# Side-chain swaps in a minibinder for a CHAP domain protein

The target is a CHAP domain-containing protein from Thermomonosporaceae, possibly just one domain of it, and the binder is a 64-residue minibinder.

Target sequence: MSGREDARTVSSETSRSAGAPKKERSKPQPEASSSGRPQPDAPEPQASEKTSEQQRRPTAAEAIALARSQVGVAEDAGGETKFQKWYMGTSRAQETLARDGGALSGYGDANWCDMFISWVGERLGFTAGMGADAWTVEHARWFQRNGRWGAEPRPGAIVFYAWSGGKASSDIRHVGMVIKKVDDGTIEAVEGNTGNAVRVRTRSADDVVGYGYPDYRS

Starting binder: MRVEEAREEMRRLLREKHGLSEEEVEGVMRLFEAVLKLGGPPEPKEAVEVTAEYLVEVYRERQQ

Predicted starting complex, target first:
Amino acid sequence: MSGREDARTVSSETSRSAGAPKKERSKPQPEASSSGRPQPDAPEPQASEKTSEQQRRPTAAEAIALARSQVGVAEDAGGETKFQKWYMGTSRAQETLARDGGALSGYGDANWCDMFISWVGERLGFTAGMGADAWTVEHARWFQRNGRWGAEPRPGAIVFYAWSGGKASSDIRHVGMVIKKVDDGTIEAVEGNTGNAVRVRTRSADDVVGYGYPDYRS
Amino acid sequence: MRVEEAREEMRRLLREKHGLSEEEVEGVMRLFEAVLKLGGPPEPKEAVEVTAEYLVEVYRERQQ
Repeated sequence: MSGREDARTVSSETSRSAGAPKKERSKPQPEASSSGRPQPDAPEPQASEKTSEQQRRPTAAEAIALARSQVGVAEDAGGETKFQKWYMGTSRAQETLARDGGALSGYGDANWCDMFISWVGERLGFTAGMGADAWTVEHARWFQRNGRWGAEPRPGAIVFYAWSGGKASSDIRHVGMVIKKVDDGTIEAVEGNTGNAVRVRTRSADDVVGYGYPDYRS
Repeated sequence: MRVEEAREEMRRLLREKHGLSEEEVEGVMRLFEAVLKLGGPPEPKEAVEVTAEYLVEVYRERQQ
């Protein structure tokens, strides 16, 4: 890896990329009132839902095509994109607000690499398979908890990067969607918040912590 | 770019760069219409080219 320019560019994006509201994660709230947080024991029509989701799930190719169609979408003068504006209105932003202790407007100032990935999933009606979170570390952990995490690049996989050389989930600083494996040491991915825009990048596998595997239709 | 310009550019690329027949062009255009509906028109023409390359791969793979 050529170090200086890649490290500077990547560090800048990484330090701002999945940084959902950074300040307020350490304050557990006593749940004095449960009325504002219905447990998401939301009904899942189990058998019917699986069949419907299987029929409606996108292929990896469809997700990649949508993501690639956004190449060139860039931050405006205020540092915002349609992805931050969209993310603030999502149920996930609401769910994570108490966890993170921030105001919804804070997502408009946040790094948006994972908001972009979440947006792709939502536009495809596929949040259940893609996940959604502004924070790359929790998105990676979500794939891990759902048994959909691994070391191999596959088209449409969600790739999680760290720039430190560390391989723990807490080291993750950036995220993208795999377009293809280029060779044993290199992948091609489409990424948000890369140079303040959606871009395609060739990345070294040495920077990858792991891959999440959305449950695409084959 | 406007949606219709994106459609025209995609068709041009499919015919001229990728050499597709009219039946194949319409097949790929069905995939592109879904992209347009979900994400809006690609802004630079280069995004249309990048999208075309991938949709042609998807279309040909489905013909297997």

The site centres on a helical stretch of the target from Ala61 to Gln70. From the binder's second helix, Val35 rests on target Ala65 and Leu38 on target Leu66, while backbone hydrogen bonds link Leu38 to target Arg123 and Gly39 to target Gln70.

From the binder's third helix, Tyr54 lies across target Ala61, Ile64, Ala65 and Arg68, and Val58 also meets Ala61. Target Arg68 forms a salt bridge with binder Glu53 and engages binder Val50 through packing and a backbone hydrogen bond.

All structures and binding effects here come from computation, not measurement.

## G39I+T51Y

What do larger side chains do at binder Gly39, in the second helix, and Thr51, in the third?

Result: The design ranks lower than the start and is set aside. Originally, Gly39 bonds to target Gln70 and Thr51 only grazes target Arg68 and Ser69. The variant cannot be placed reliably. Crowding is plausible, but neither swap can be blamed alone.

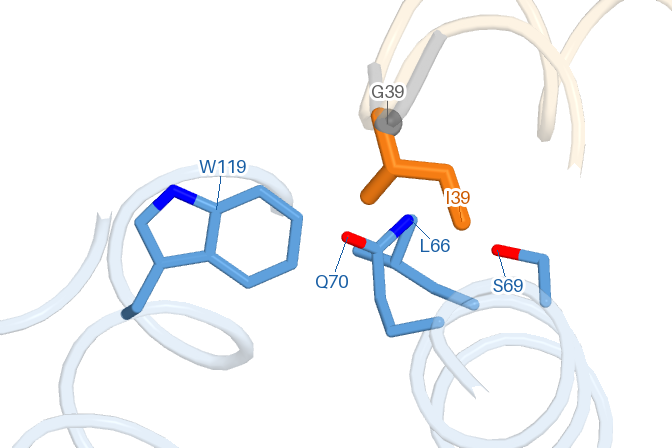
G39I laid onto the earlier pose, with the old side chain gray, the new one orange and target Leu66, Ser69, Gln70 and Trp119 blue. Only one of the repeated predictions is pictured each time, with dashes for its possible hydrogen bonds; a bond that most other predictions lack is treated as absent in the text.

## Y54F

Does it matter if binder Tyr54, in the third helix, loses its hydroxyl?

Result: The swap is predicted to impair binding, so the start stays. Phenylalanine retains the ring that covers target Ala61, Ile64, Ala65 and Arg68, yet this design has no dependable pose. The contacts leave the loss unexplained.

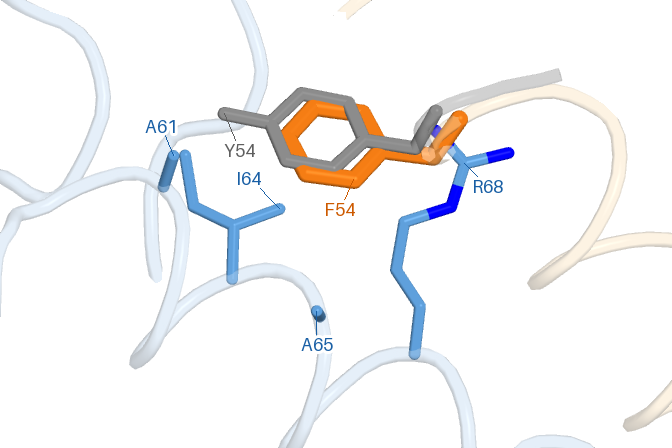
Y54F with target Ala61, Ile64, Ala65 and Arg68.

## V35S+G39H

How does the binder's second helix fare with serine at position 35 and histidine at 39?

Result: A predicted loss, and neither swap is kept. Serine gives up the nonpolar surface that Val35 sets against target Ala65, while histidine adds bulk near target Gln70. Either could be responsible, and the new contacts are uncertain.

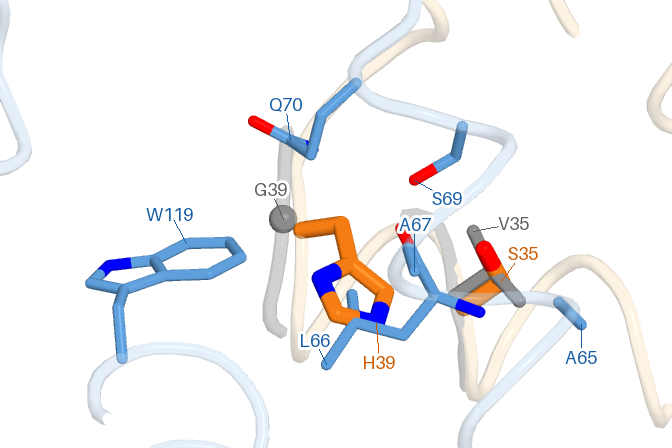
V35S+G39H laid onto the earlier pose, near target Ala65, Leu66, Gln70 and Trp119.

## A47H

What happens when binder Ala47, early in the third helix, becomes histidine?

Result: This design is expected to be a weaker binder than the start, and it is dropped. Alanine lightly brushes target Ser69 and Val71, and with histidine no trustworthy pose emerges. A light contact may leave too little room for a ring.

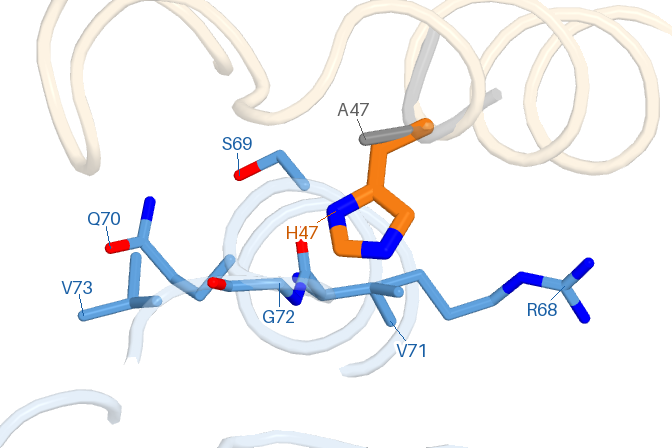
A47H laid onto the earlier pose, beside target Arg68 through Val73.

## A47G

And what happens when the same alanine becomes glycine?

Result: A large predicted gain makes this the best design so far. Gly47 itself only skims target Val71. The new contacts arise in the preceding binder loop, where Pro42 settles on target Ser69 and Glu43 on target Gly72 and Val73.

Removing the methyl group probably lets that loop approach the target. Glycine usually costs a helix some stability, but the closer fit seems to outweigh this. A47G is carried forward.

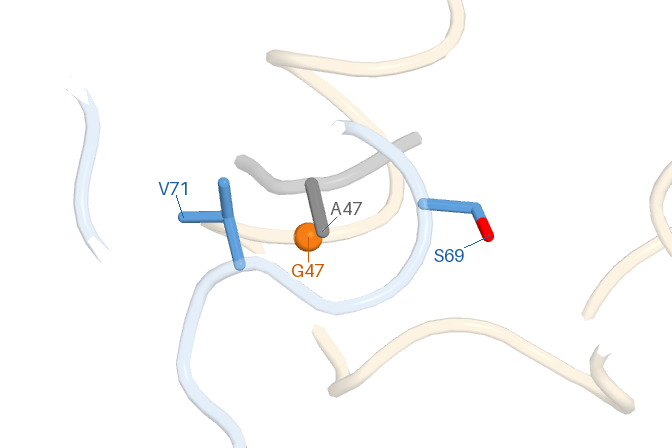
A47G with target Ser69 and Val71.

## L38T

With Gly47 in place, how does threonine compare with Leu38 in the binder's second helix?

Result: It ranks lower, so leucine stays. Threonine keeps the contact with target Leu66 and the backbone bond to Arg123, and adds packing against Leu124. Elsewhere, binder Gly39, Glu43 and Thr51 lose contacts with target Gln70, Gly72 and Ser69, respectively. Threonine branches close to the backbone, which may disturb the helix and alter how the binder sits.

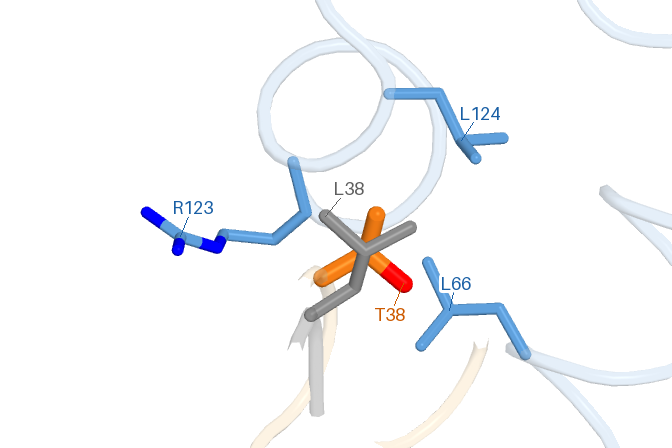
L38T with target Leu66, Arg123 and Leu124.

## K37D

What follows from reversing the charge of binder Lys37, in the same helix?

Result: The swap is predicted to impair binding severely and is discarded. Lysine makes only glancing contact with target Arg123, and the aspartate design has no reliable placement, so contacts do not explain the size of the loss. Aspartate's poor fit to helices is one possible cause.

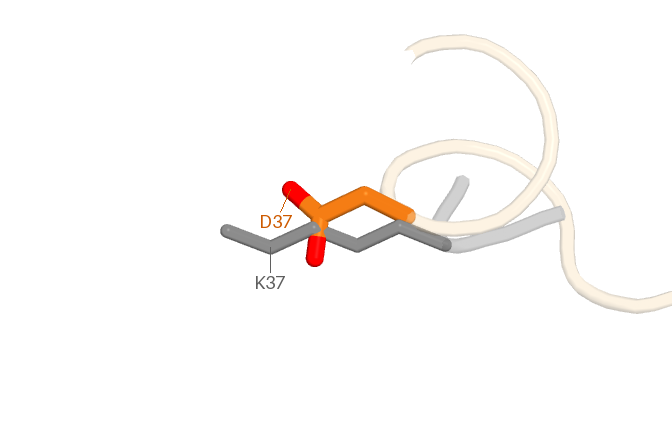
K37D, with no target residue near enough to draw.

## P44T+Y54F

Suppose Pro44 in the binder's loop becomes threonine while Tyr54 becomes phenylalanine: how does the pair do?

Result: The pair is predicted to improve binding, and both swaps join A47G in the best design so far. Where proline had no lasting contact, Thr44 hydrogen-bonds to the backbone of target Val71 and rests against Gly72. Phe54 covers the same target residues as tyrosine did.

Nearby, binder Glu43 gains a salt bridge with target Lys82 and leaves Gly72. Binder Thr51 trades packing against target Ser69 for a hydrogen bond to its backbone, and binder Gly39 loses its bond to target Gln70. Since Y54F alone ranks lower in the starting binder, Thr44 is a tempting explanation, but the background differs and no design isolates P44T.

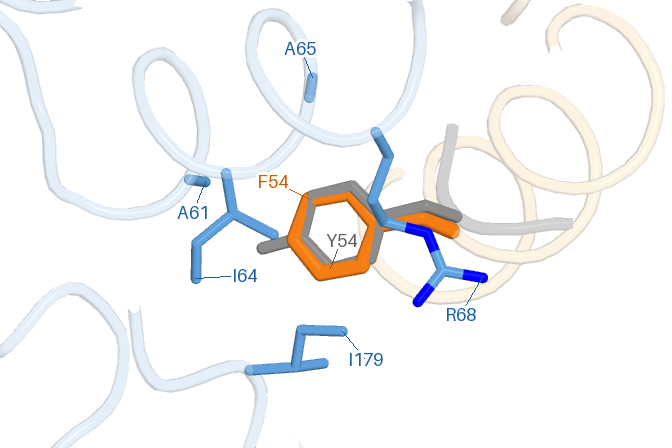
Y54F with target Ala61, Ile64, Ala65, Arg68 and Ile179.

## E43L

How does leucine do in place of Glu43 in the binder's loop?

Result: The design ranks far lower, and glutamate is retained. Glu43 lies against target Val73 and pairs with Lys82. Leucine could offer packing but has no charge, and its design finds no convincing pose. This suggests that the salt bridge helps anchor the loop.

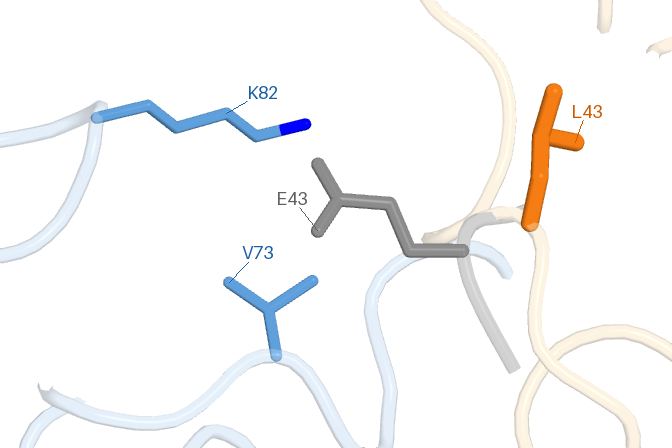
E43L laid onto the earlier pose, with target Val73 and Lys82.

## R30E

What does a charge reversal do at Arg30, earlier in the binder's second helix?

Result: Predicted binding is essentially unchanged, and the swap is not adopted. Neither arginine nor glutamate holds a contact with the target, which probably explains the tolerance.

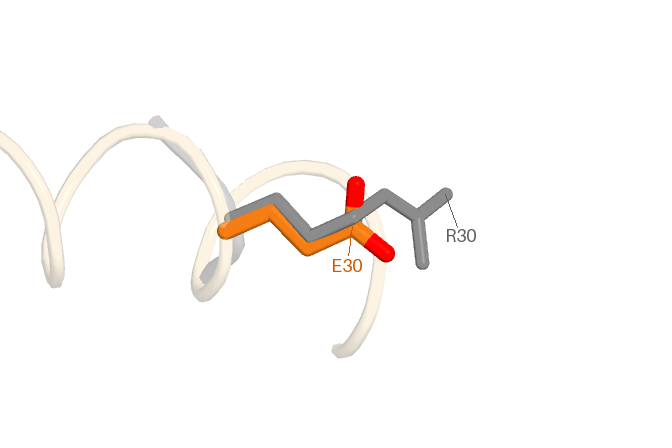
R30E, with no target residue within drawing range.

## E43W+F54I

What if the binder takes tryptophan at loop position 43 and isoleucine at helix position 54?

Result: A large predicted loss, so both swaps are dropped. The binder shifts, and neither new residue keeps a steady hold on the target. Binder Leu38 also loses its bond to target Arg123, and Pro42 leaves target Ser69. Because the salt bridge and the aromatic packing vanish together, their shares in the loss cannot be separated.

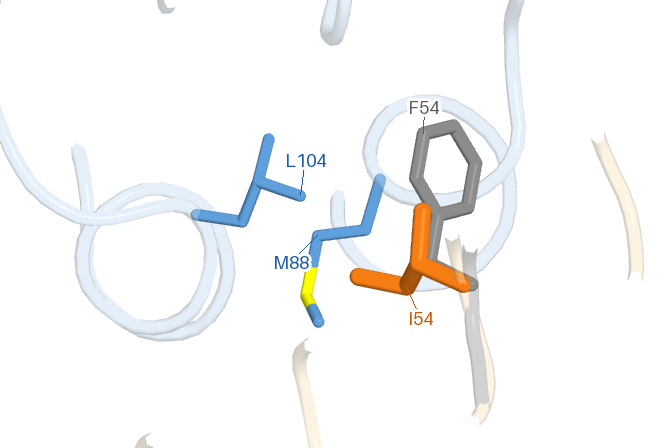
F54I with the old binder laid onto the new pose, near target Met88 and Leu104.

## G39W+R62M

How does the binder respond to tryptophan at Gly39, together with methionine at Arg62 near the end of its third helix?

Result: It is expected to be a much weaker binder, and the pair is left behind. Gly39 sits lightly against target Leu66, Gln70 and Trp119, whereas Arg62 has no persistent contact. The variant's placement is uncertain. Crowding at position 39 would fit the isoleucine and histidine designs too, though each includes a second swap.

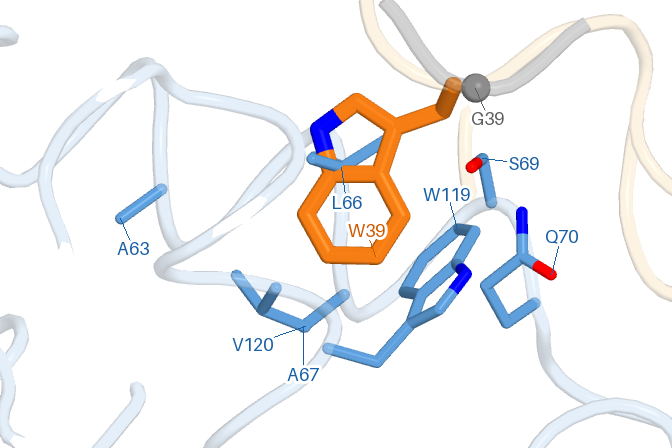
G39W laid onto the earlier pose, with target residues including Leu66, Gln70 and Trp119.

## R60K

Does exchanging Arg60 for lysine in the binder's third helix make a difference?

Result: The design ranks about level with the best so far, which keeps arginine. The positive charge is conserved, and neither side chain steadily engages the target.

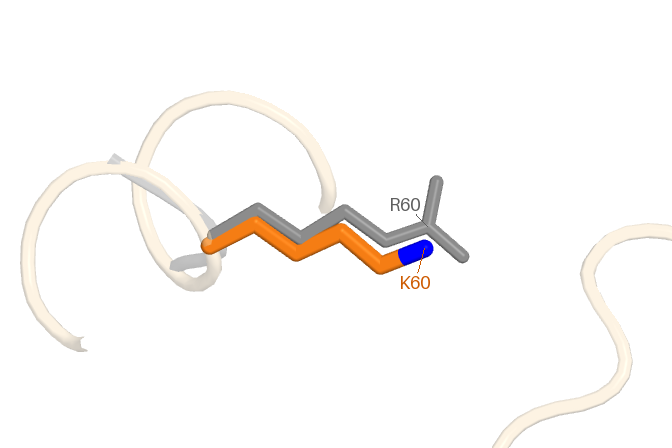
R60K, with no target residue close enough to show.

## L38D

What comes of putting aspartate at Leu38 in the binder's second helix?

Result: There is no clear predicted change, and leucine remains. Aspartate preserves both the contact with target Leu66 and the backbone bond to Arg123. A large hydrophobic side chain thus seems optional here, and threonine's loss may reflect its shape more than its polarity.

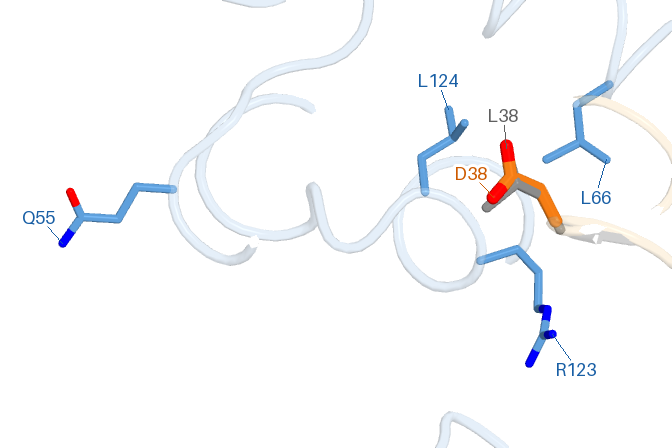
L38D with target Gln55, Leu66, Arg123 and Leu124.

## T44W

How does tryptophan compare with Thr44 in the binder's loop?

Result: The swap is predicted to impair binding greatly, so threonine stays. Thr44 bonds to the backbone of target Val71 and fits against Gly72, while the tryptophan design cannot be positioned with confidence. The large ring probably prevents such a close approach between the two loops.

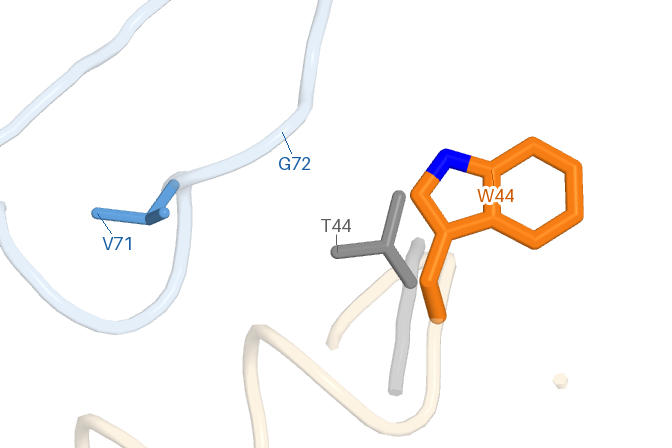
T44W laid onto the earlier pose, with target Val71 and Gly72.

## A47G+P44T+Y54F

The best design overall carries these three swaps. It ranks far higher than the start, and its interface is predicted with confidence.

Final binder: MRVEEAREEMRRLLREKHGLSEEEVEGVMRLFEAVLKLGGPPETKEGVEVTAEFLVEVYRERQQ

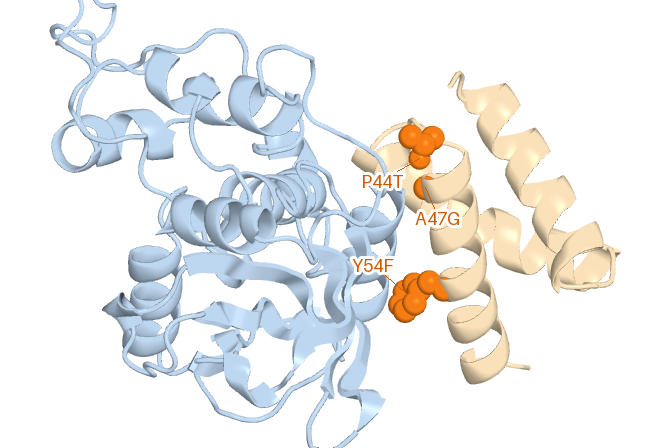
The whole final complex, with the target pale blue, the binder pale orange and the side chains changed by A47G+P44T+Y54F as orange spheres.

## What this target wants from a binder

Along the target's helix, the predictions favor an aromatic ring at binder position 54, over Ala61, Ile64, Ala65 and Arg68, without establishing that phenylalanine beats tyrosine. Around it, the modelled interface uses nonpolar Val35 against target Ala65, and Val50 and acidic Glu53 against target Arg68. Binder position 38 makes its backbone bond to target Arg123 and accepts leucine or aspartate.

At the target's Val71 to Val73 loop, the predictions favor a close approach, with the clearest evidence for glycine at binder position 47. They also favor an acidic side chain at 43 to pair with target Lys82, and a small hydrogen-bonding one at 44 for the backbone of target Val71. Binder Pro42 and Thr51 add support at target Ser69, as does Glu46 at Val71.

The predictions argue against bulk at binder positions 44, 47 and probably 39, a hydrophobic replacement for Glu43, threonine at 38 and aspartate at 37. Positions 30 and 60 make no steady target contact and tolerate the swaps tried.